# Fitting a Nanobody to a Helical Face of LexA

A protein surface that mixes aromatic rings with polar groups poses two problems at once: a binder must cover the rings and supply hydrogen-bond partners wherever it displaces water. Here that surface belonged to LexA from Pseudomonadota, the repressor of the bacterial SOS response. All structures, and every gain or loss in binding, were computed and never checked by experiment.

Target sequence: MLRITTRQQEILEFIRNALENFGAPPTRAEIATAFGFASHNAAEEHLRALARKGLITLEPGSARGIRLVEQLGLPLIGSVADRQCRRR

Starting nanobody: QVQLVESGGGLVQAGASLRLSCAASGSISNYIILAMGWYRQAPGKQRELVAAIYTYDTNTNYADSVKGRFTISRDRAKNMVYLQMNSLKPEDTAVYYCNFKLLGASGTQDSWGQGTQVTVSS

Folding the sequences together gives this model.
């Protein structure tokens, strides 16, 4: 697992929170607003850094084209016998 | 719907202080708060940003004209935002508006208060 900065962890958490609450990842504009970035470009640079570390994938030309990498972006799943995969 | 109510405005003399408060109510739990801020509008002028605070609180943003005199702060538990205004000048006279930028199921939206008048006399 690559080491991530506190800021990178916060961005991943925000993306996860949006997915859990609304079923869609945030746009670059929404990320910029949440983190006080001066531009969408600043948000994009952070996202590309996360993608280079293999933590997300980015779909070109999609406003909400951010996907969390499965090992980092999915909720933990409990035992098959007594638990179910949980979505919020 | 989220409703914002500002308080703390009034008429003061130059050099005085005021503290504005903004309380959010309604269905705020249906949203992620992205940012909170204070804007002002003087007669005949466009609304301008005064101060903003972001959910990931590594940055605050102030208009150059208020730096060093105004301080934005928030109470995370109560969904409140404040503006401490020190060393007030006649140029600070305006209607001050509270703003929350919210992310909901349909995307980002702004919620605005009705505004509170601040008047600074010479």

Residues are numbered sequentially along each chain, without an antibody scheme. In the starting model, the binder's Ile32 and Leu34 (CDR1), Tyr54, Thr55 and Tyr56 (CDR2), and Lys101, Leu103 and Thr108 (CDR3) met a largely helical surface around target Phe14, Phe22, Glu30 and Ala34.

## Round 1: Positions 34 and 103

Changing leucine 34 to proline and leucine 103 to alanine ranked far lower. Both leucines had covered target Phe14 and Glu30, and no reliable pose remained. Proline restricts the backbone and alanine removes nonpolar surface, so either could have been responsible.

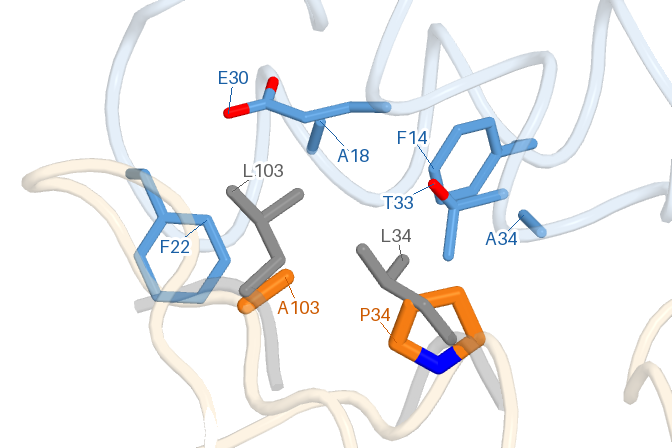
Leucine 34 to proline and leucine 103 to alanine, overlaid on the earlier pose, with old side chains gray, new ones orange, and target residues including Phe14 and Glu30 blue. Dashes in these pictures mark polar contacts in a single prediction; the text follows the consensus of the predictions, so the two can differ.

## Round 2: Positions 31 and 101

Editing tyrosine 31 to methionine and lysine 101 to threonine was predicted to destabilize the complex severely. The tyrosine had only grazed target Phe22, while the lysine had rested against target Thr33. The variant could not be placed confidently, leaving the cause unresolved.

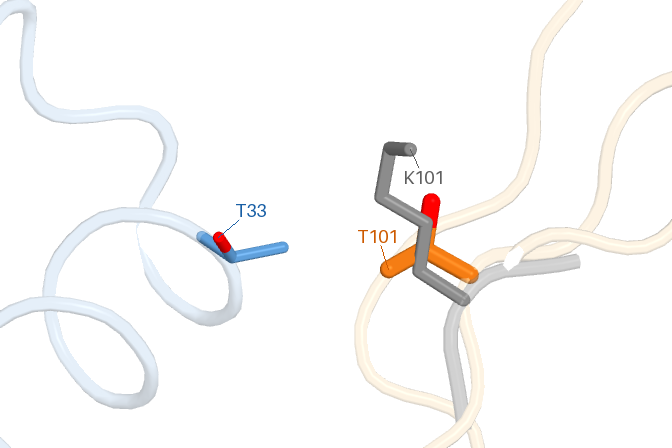
Lysine 101 to threonine, beside target Thr33.

## Round 3: Positions 101 and 103

With lysine 101 to asparagine and leucine 103 to tryptophan, the design came out far behind in the prediction. No dependable pose emerged. Asparagine may have been too short to reach target Thr33, or tryptophan too bulky for the leucine's place.

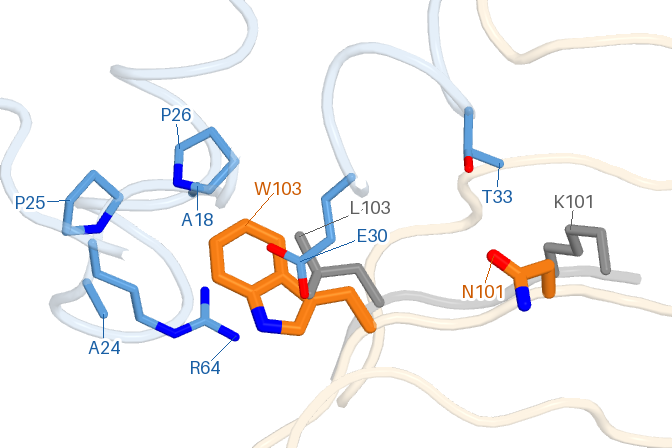
Lysine 101 to asparagine and leucine 103 to tryptophan, near target Glu30 and Thr33.

## Round 4: Positions 55 and 108

Changing threonine 55 to serine and threonine 108 to serine ranked higher, and both edits entered the parent sequence. Binder Ser55 kept the backbone hydrogen bond with target Ala34. Binder Ser108 retained both hydrogen bonds to target Glu30 and now also packed against it, perhaps because losing a methyl group allowed a closer approach. Neither edit was tested alone.

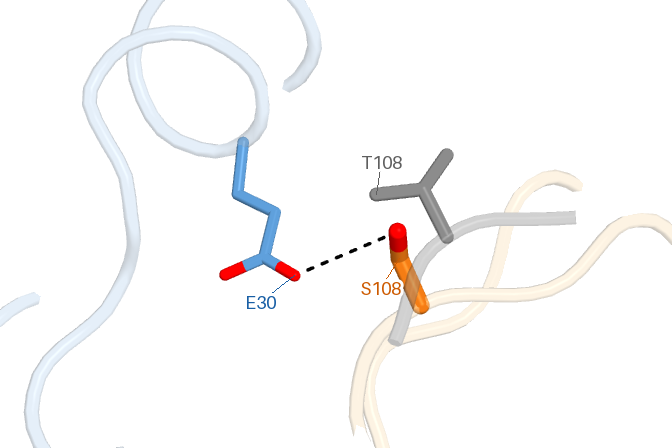
Threonine 108 to serine, beside target Glu30.

## Round 5: Positions 32 and 54

The pairing of isoleucine 32 to threonine with tyrosine 54 to tryptophan ranked far lower. The isoleucine had contacted target Phe14, Asn17, Ala18 and Phe22, and the tyrosine target Phe35 and Gly36. Without a trustworthy pose, lost hydrophobic cover and an oversized ring both remained possible explanations.

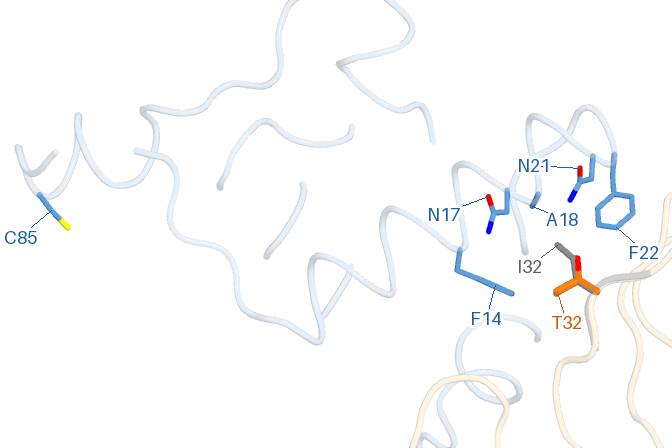
Isoleucine 32 to threonine, near target Phe14, Asn17 and Phe22.

## Round 6: Positions 55 and 101

Serine 55 to isoleucine and lysine 101 to tyrosine were together predicted to destabilize the complex greatly. The isoleucine touched target Ala34 without the backbone hydrogen bond, and the tyrosine still met target Thr33. The binder shifted, possibly to accommodate the bulk, and its Leu34, Tyr54 and Leu103 lost some packing.

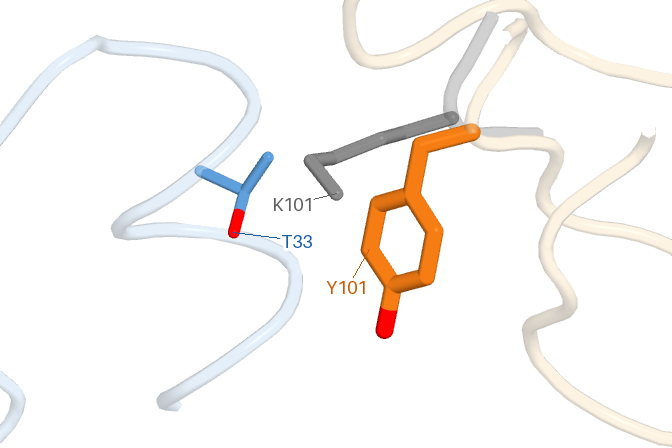
Lysine 101 to tyrosine, beside target Thr33.

## Round 7: Positions 57 and 59

Aspartate 57 to serine with asparagine 59 to histidine came out ahead in the prediction, giving a new parent sequence. Binder position 57 traded a salt bridge with target Arg7 for packing against target Phe35, while the histidine brushed target Gly36. Exposed salt bridges compete with water, which may explain why this one was dispensable.

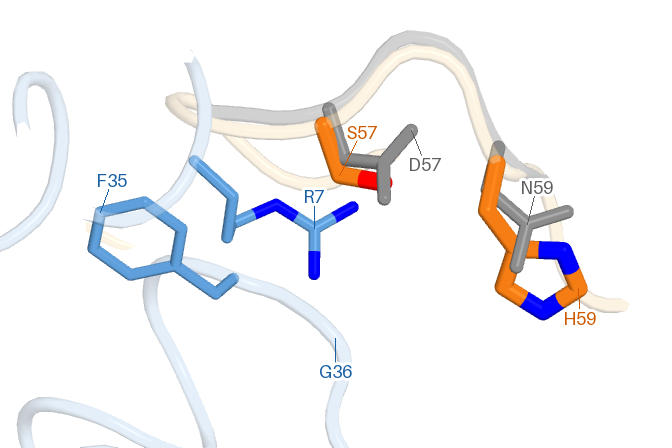
Aspartate 57 to serine and asparagine 59 to histidine, with target Arg7, Phe35 and Gly36.

## Round 8: Positions 56 and 104

Editing tyrosine 56 to valine and glycine 104 to lysine ranked far lower. Valine kept the backbone bond to target Ala34, and lysine, like glycine, only skimmed target Phe22. However, the pose moved, breaking hydrogen bonds from binder Ser55 to target Ala34 and from binder Ser108 to target Glu30.

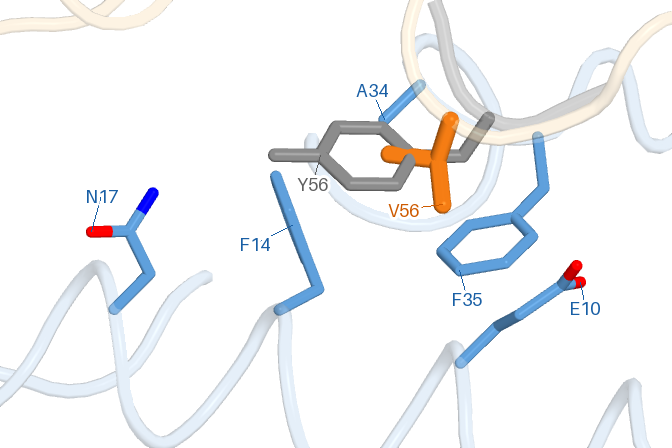
Tyrosine 56 to valine, near target Glu10, Phe14 and Phe35.

## Round 9: Positions 29, 30, 54 and 105

Serine 29 to lysine, asparagine 30 to isoleucine, tyrosine 54 to threonine and alanine 105 to leucine together fell far behind in the prediction. The first two made little or no contact. Threonine met target Ala34 in place of Gly36, and leucine settled against target Phe22. Binder Ser55 and Ser108 again lost hydrogen bonds, perhaps outweighing a new one from binder Tyr56 to target Asn17.

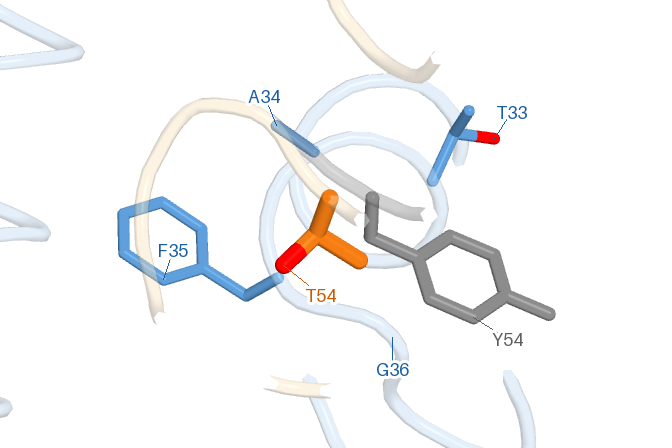
Tyrosine 54 to threonine, near target Ala34, Phe35 and Gly36.

## Round 10: Positions 105 and 107

Changing alanine 105 to valine and glycine 107 to histidine ranked lower. Valine made fuller contact with target Phe22, while position 107 stayed near target Glu30 but lost a glancing contact with target Arg64. These contacts did not explain the decline.

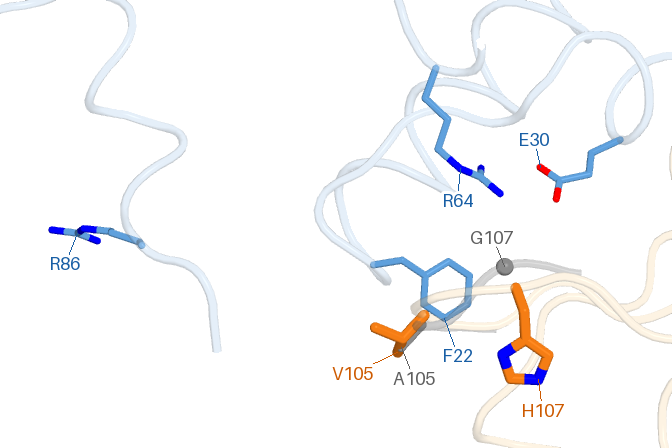
Alanine 105 to valine and glycine 107 to histidine, with target Phe22, Glu30 and Arg64.

## Round 11: Positions 36, 56, 59 and 105

Methionine 36 to glutamine, tyrosine 56 to glutamine, histidine 59 to asparagine and alanine 105 to arginine were jointly predicted to stabilize the complex, and all joined the parent sequence. Binder Gln56 preserved the tyrosine's contacts, Gln36 and Asn59 made no lasting ones, and Ser57 loosened from target Phe35. The arginine lay against target Phe22 and hydrogen-bonded to the backbone of target Asn21 and Phe22. Its long, positive side chain plausibly suited the carbonyls at that helix end, although its contribution was not isolated.

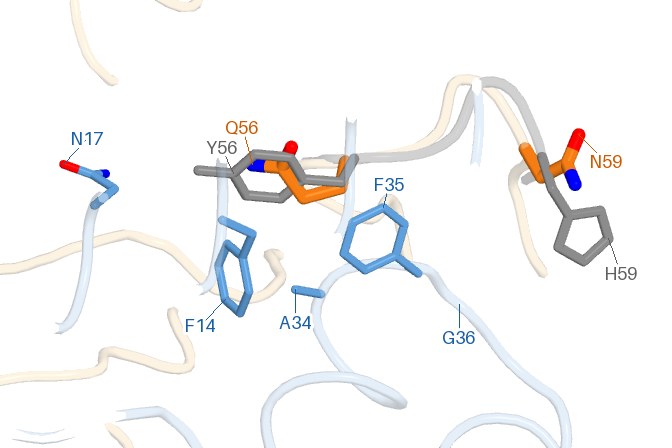
Tyrosine 56 to glutamine and histidine 59 to asparagine, near target Phe14, Phe35 and Gly36.

## Round 12: Positions 56, 57, 105 and 108

The combination of glutamine 56 to phenylalanine, serine 57 to aspartate, arginine 105 to alanine and serine 108 to threonine ranked far lower. Phenylalanine and threonine kept their predecessors' contacts, and aspartate restored the salt bridge with target Arg7. The arginine's hydrogen bonds disappeared, a likely part of the cost.

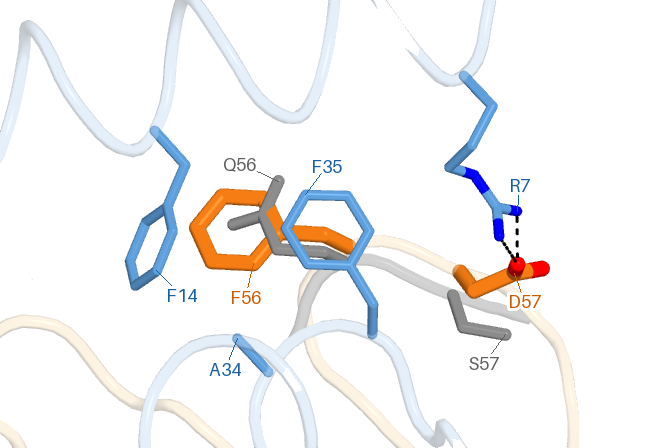
Glutamine 56 to phenylalanine and serine 57 to aspartate, with target Arg7, Phe14 and Phe35.

## Round 13: Positions 34 and 57

Leucine 34 to tyrosine with serine 57 to alanine came out behind in the prediction. Tyrosine kept the leucine's partners and alanine met target Phe35. However, binder Lys101 left target Thr33 and binder Ser108 lost its backbone bond to target Glu30, suggesting that the ring crowded its neighbors.

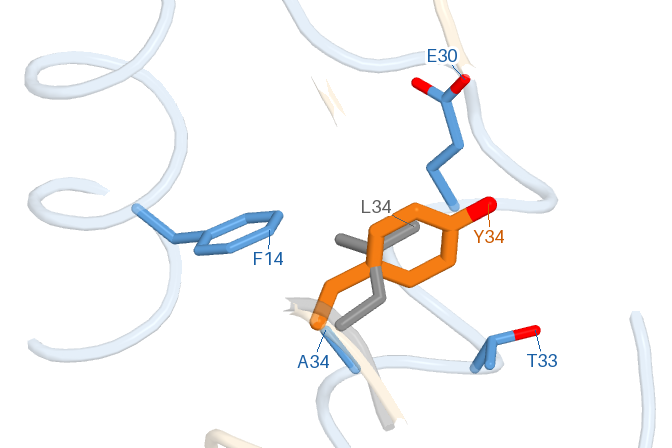
Leucine 34 to tyrosine, among target Phe14, Glu30, Thr33 and Ala34.

## Round 14: Positions 34 and 104

Changing leucine 34 to phenylalanine and glycine 104 to serine was predicted to destabilize the complex strongly. The binder docked differently: phenylalanine abandoned target Phe14, Thr33 and Ala34 for a patch around target Phe22 and Pro25, and serine grazed target Phe14. Again, a ring seemed too large for the leucine's niche.

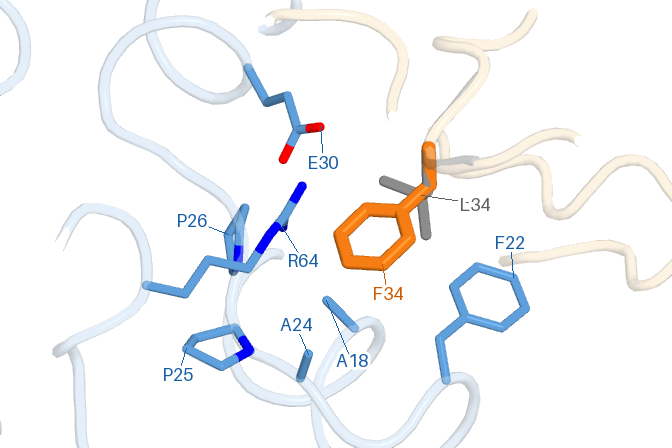
Leucine 34 to phenylalanine near target Phe22, Pro25 and Glu30, with the old binder overlaid on the new pose.

## Round 15: Positions 54 and 108

Tyrosine 54 to arginine with serine 108 to asparagine ranked far lower. Arginine reached target Gly36 but not Phe35, and asparagine lacked the backbone bond to target Glu30. Binder Leu34 and Lys101 also lost packing, suggesting a wider loosening.

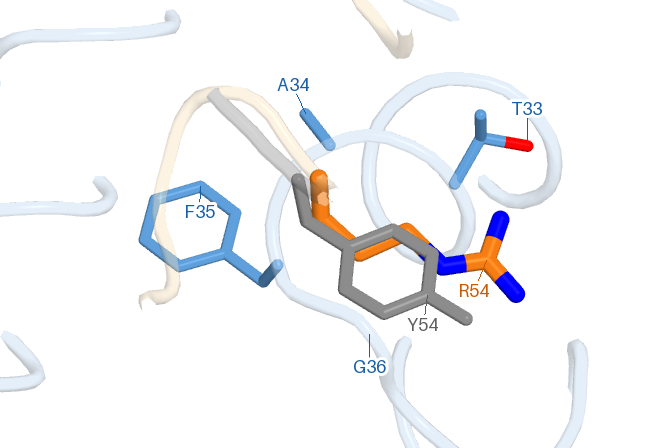
Tyrosine 54 to arginine, near target Phe35 and Gly36.

## Round 16: Positions 54 and 104

Editing tyrosine 54 to asparagine and glycine 104 to aspartate was predicted to destabilize the complex. Asparagine added a hydrogen bond to the backbone of target Thr33, and aspartate pressed against target Phe22. These gains apparently did not repay the packing lost at binder Leu34 and Lys101 and a hydrogen bond lost at binder Ser108.

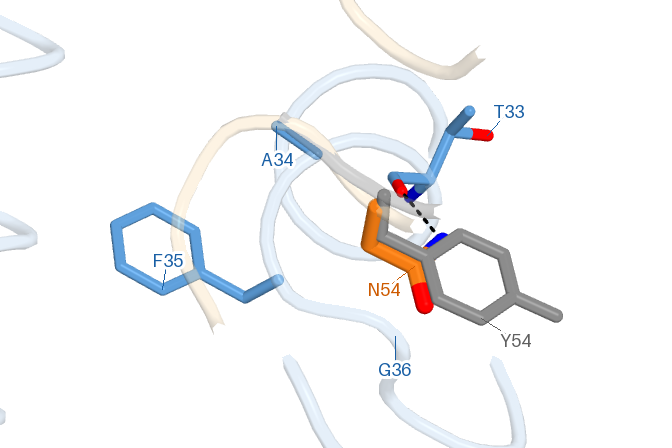
Tyrosine 54 to asparagine, near target Thr33, Phe35 and Gly36.

## Round 17: Positions 32 and 56

Isoleucine 32 to arginine with glutamine 56 to tyrosine came out far behind in the prediction, with no credible pose. Tyrosine had been accommodated in earlier designs, so the likelier cause was a long, charged side chain replacing the isoleucine against target Asn17 and Phe22.

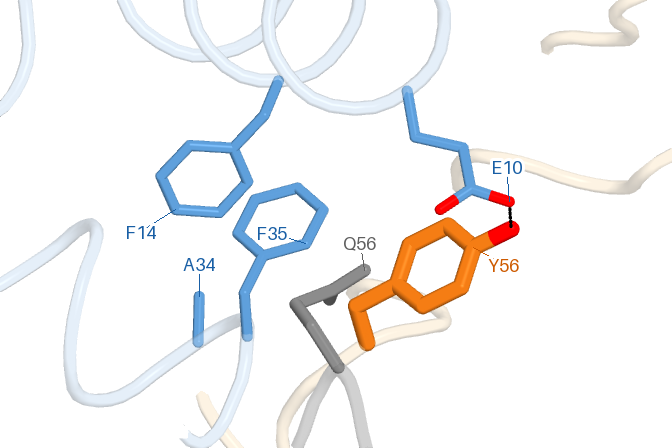
Glutamine 56 to tyrosine, near target Phe14, Ala34 and Phe35.

## The resulting design

The best design, from round 11, ranked far higher than the start and differed from it by Gln36, Ser55, Gln56, Ser57, Arg105 and Ser108. Its interface was predicted with confidence.

Final sequence: QVQLVESGGGLVQAGASLRLSCAASGSISNYIILAQGWYRQAPGKQRELVAAIYSQSTNTNYADSVKGRFTISRDRAKNMVYLQMNSLKPEDTAVYYCNFKLLGRSGSQDSWGQGTQVTVSS

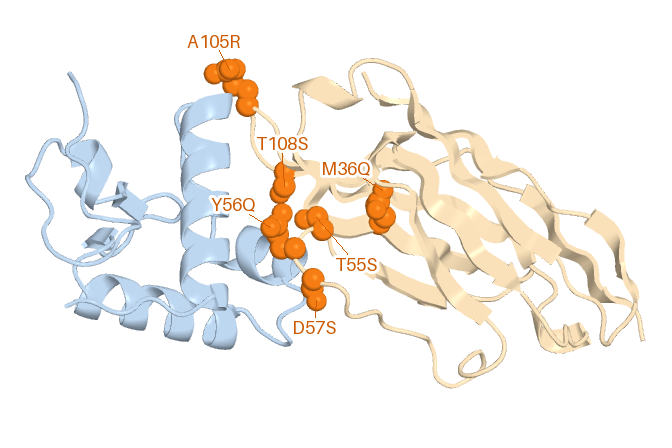
The final complex, with the target pale blue, the binder pale orange, and side chains that differ from the start as orange spheres.

## What this target wants

The predictions favored aliphatic side chains at binder Ile32, Leu34 and Leu103 across the patch around target Phe14 and Phe22, with binder Tyr54 against target Phe35 and binder Lys101 against target Thr33. Around that packing, they favored backbone bonds from binder Ser55 and Gln56 to target Ala34, a small hydroxyl side chain at binder position 108 facing target Glu30, and a long hydrogen-bond donor at binder position 105 reaching the backbone of target Asn21 and Phe22. The salt bridge to target Arg7 appeared expendable.

Designs ranked lower when they put rings at binder position 34, made position 32 polar, or replaced Tyr54, Lys101 or Leu103, although these edits always came with others. Above all, the predictions favored adding contacts only where the existing hydrogen bonds to target Glu30 and Ala34 survived.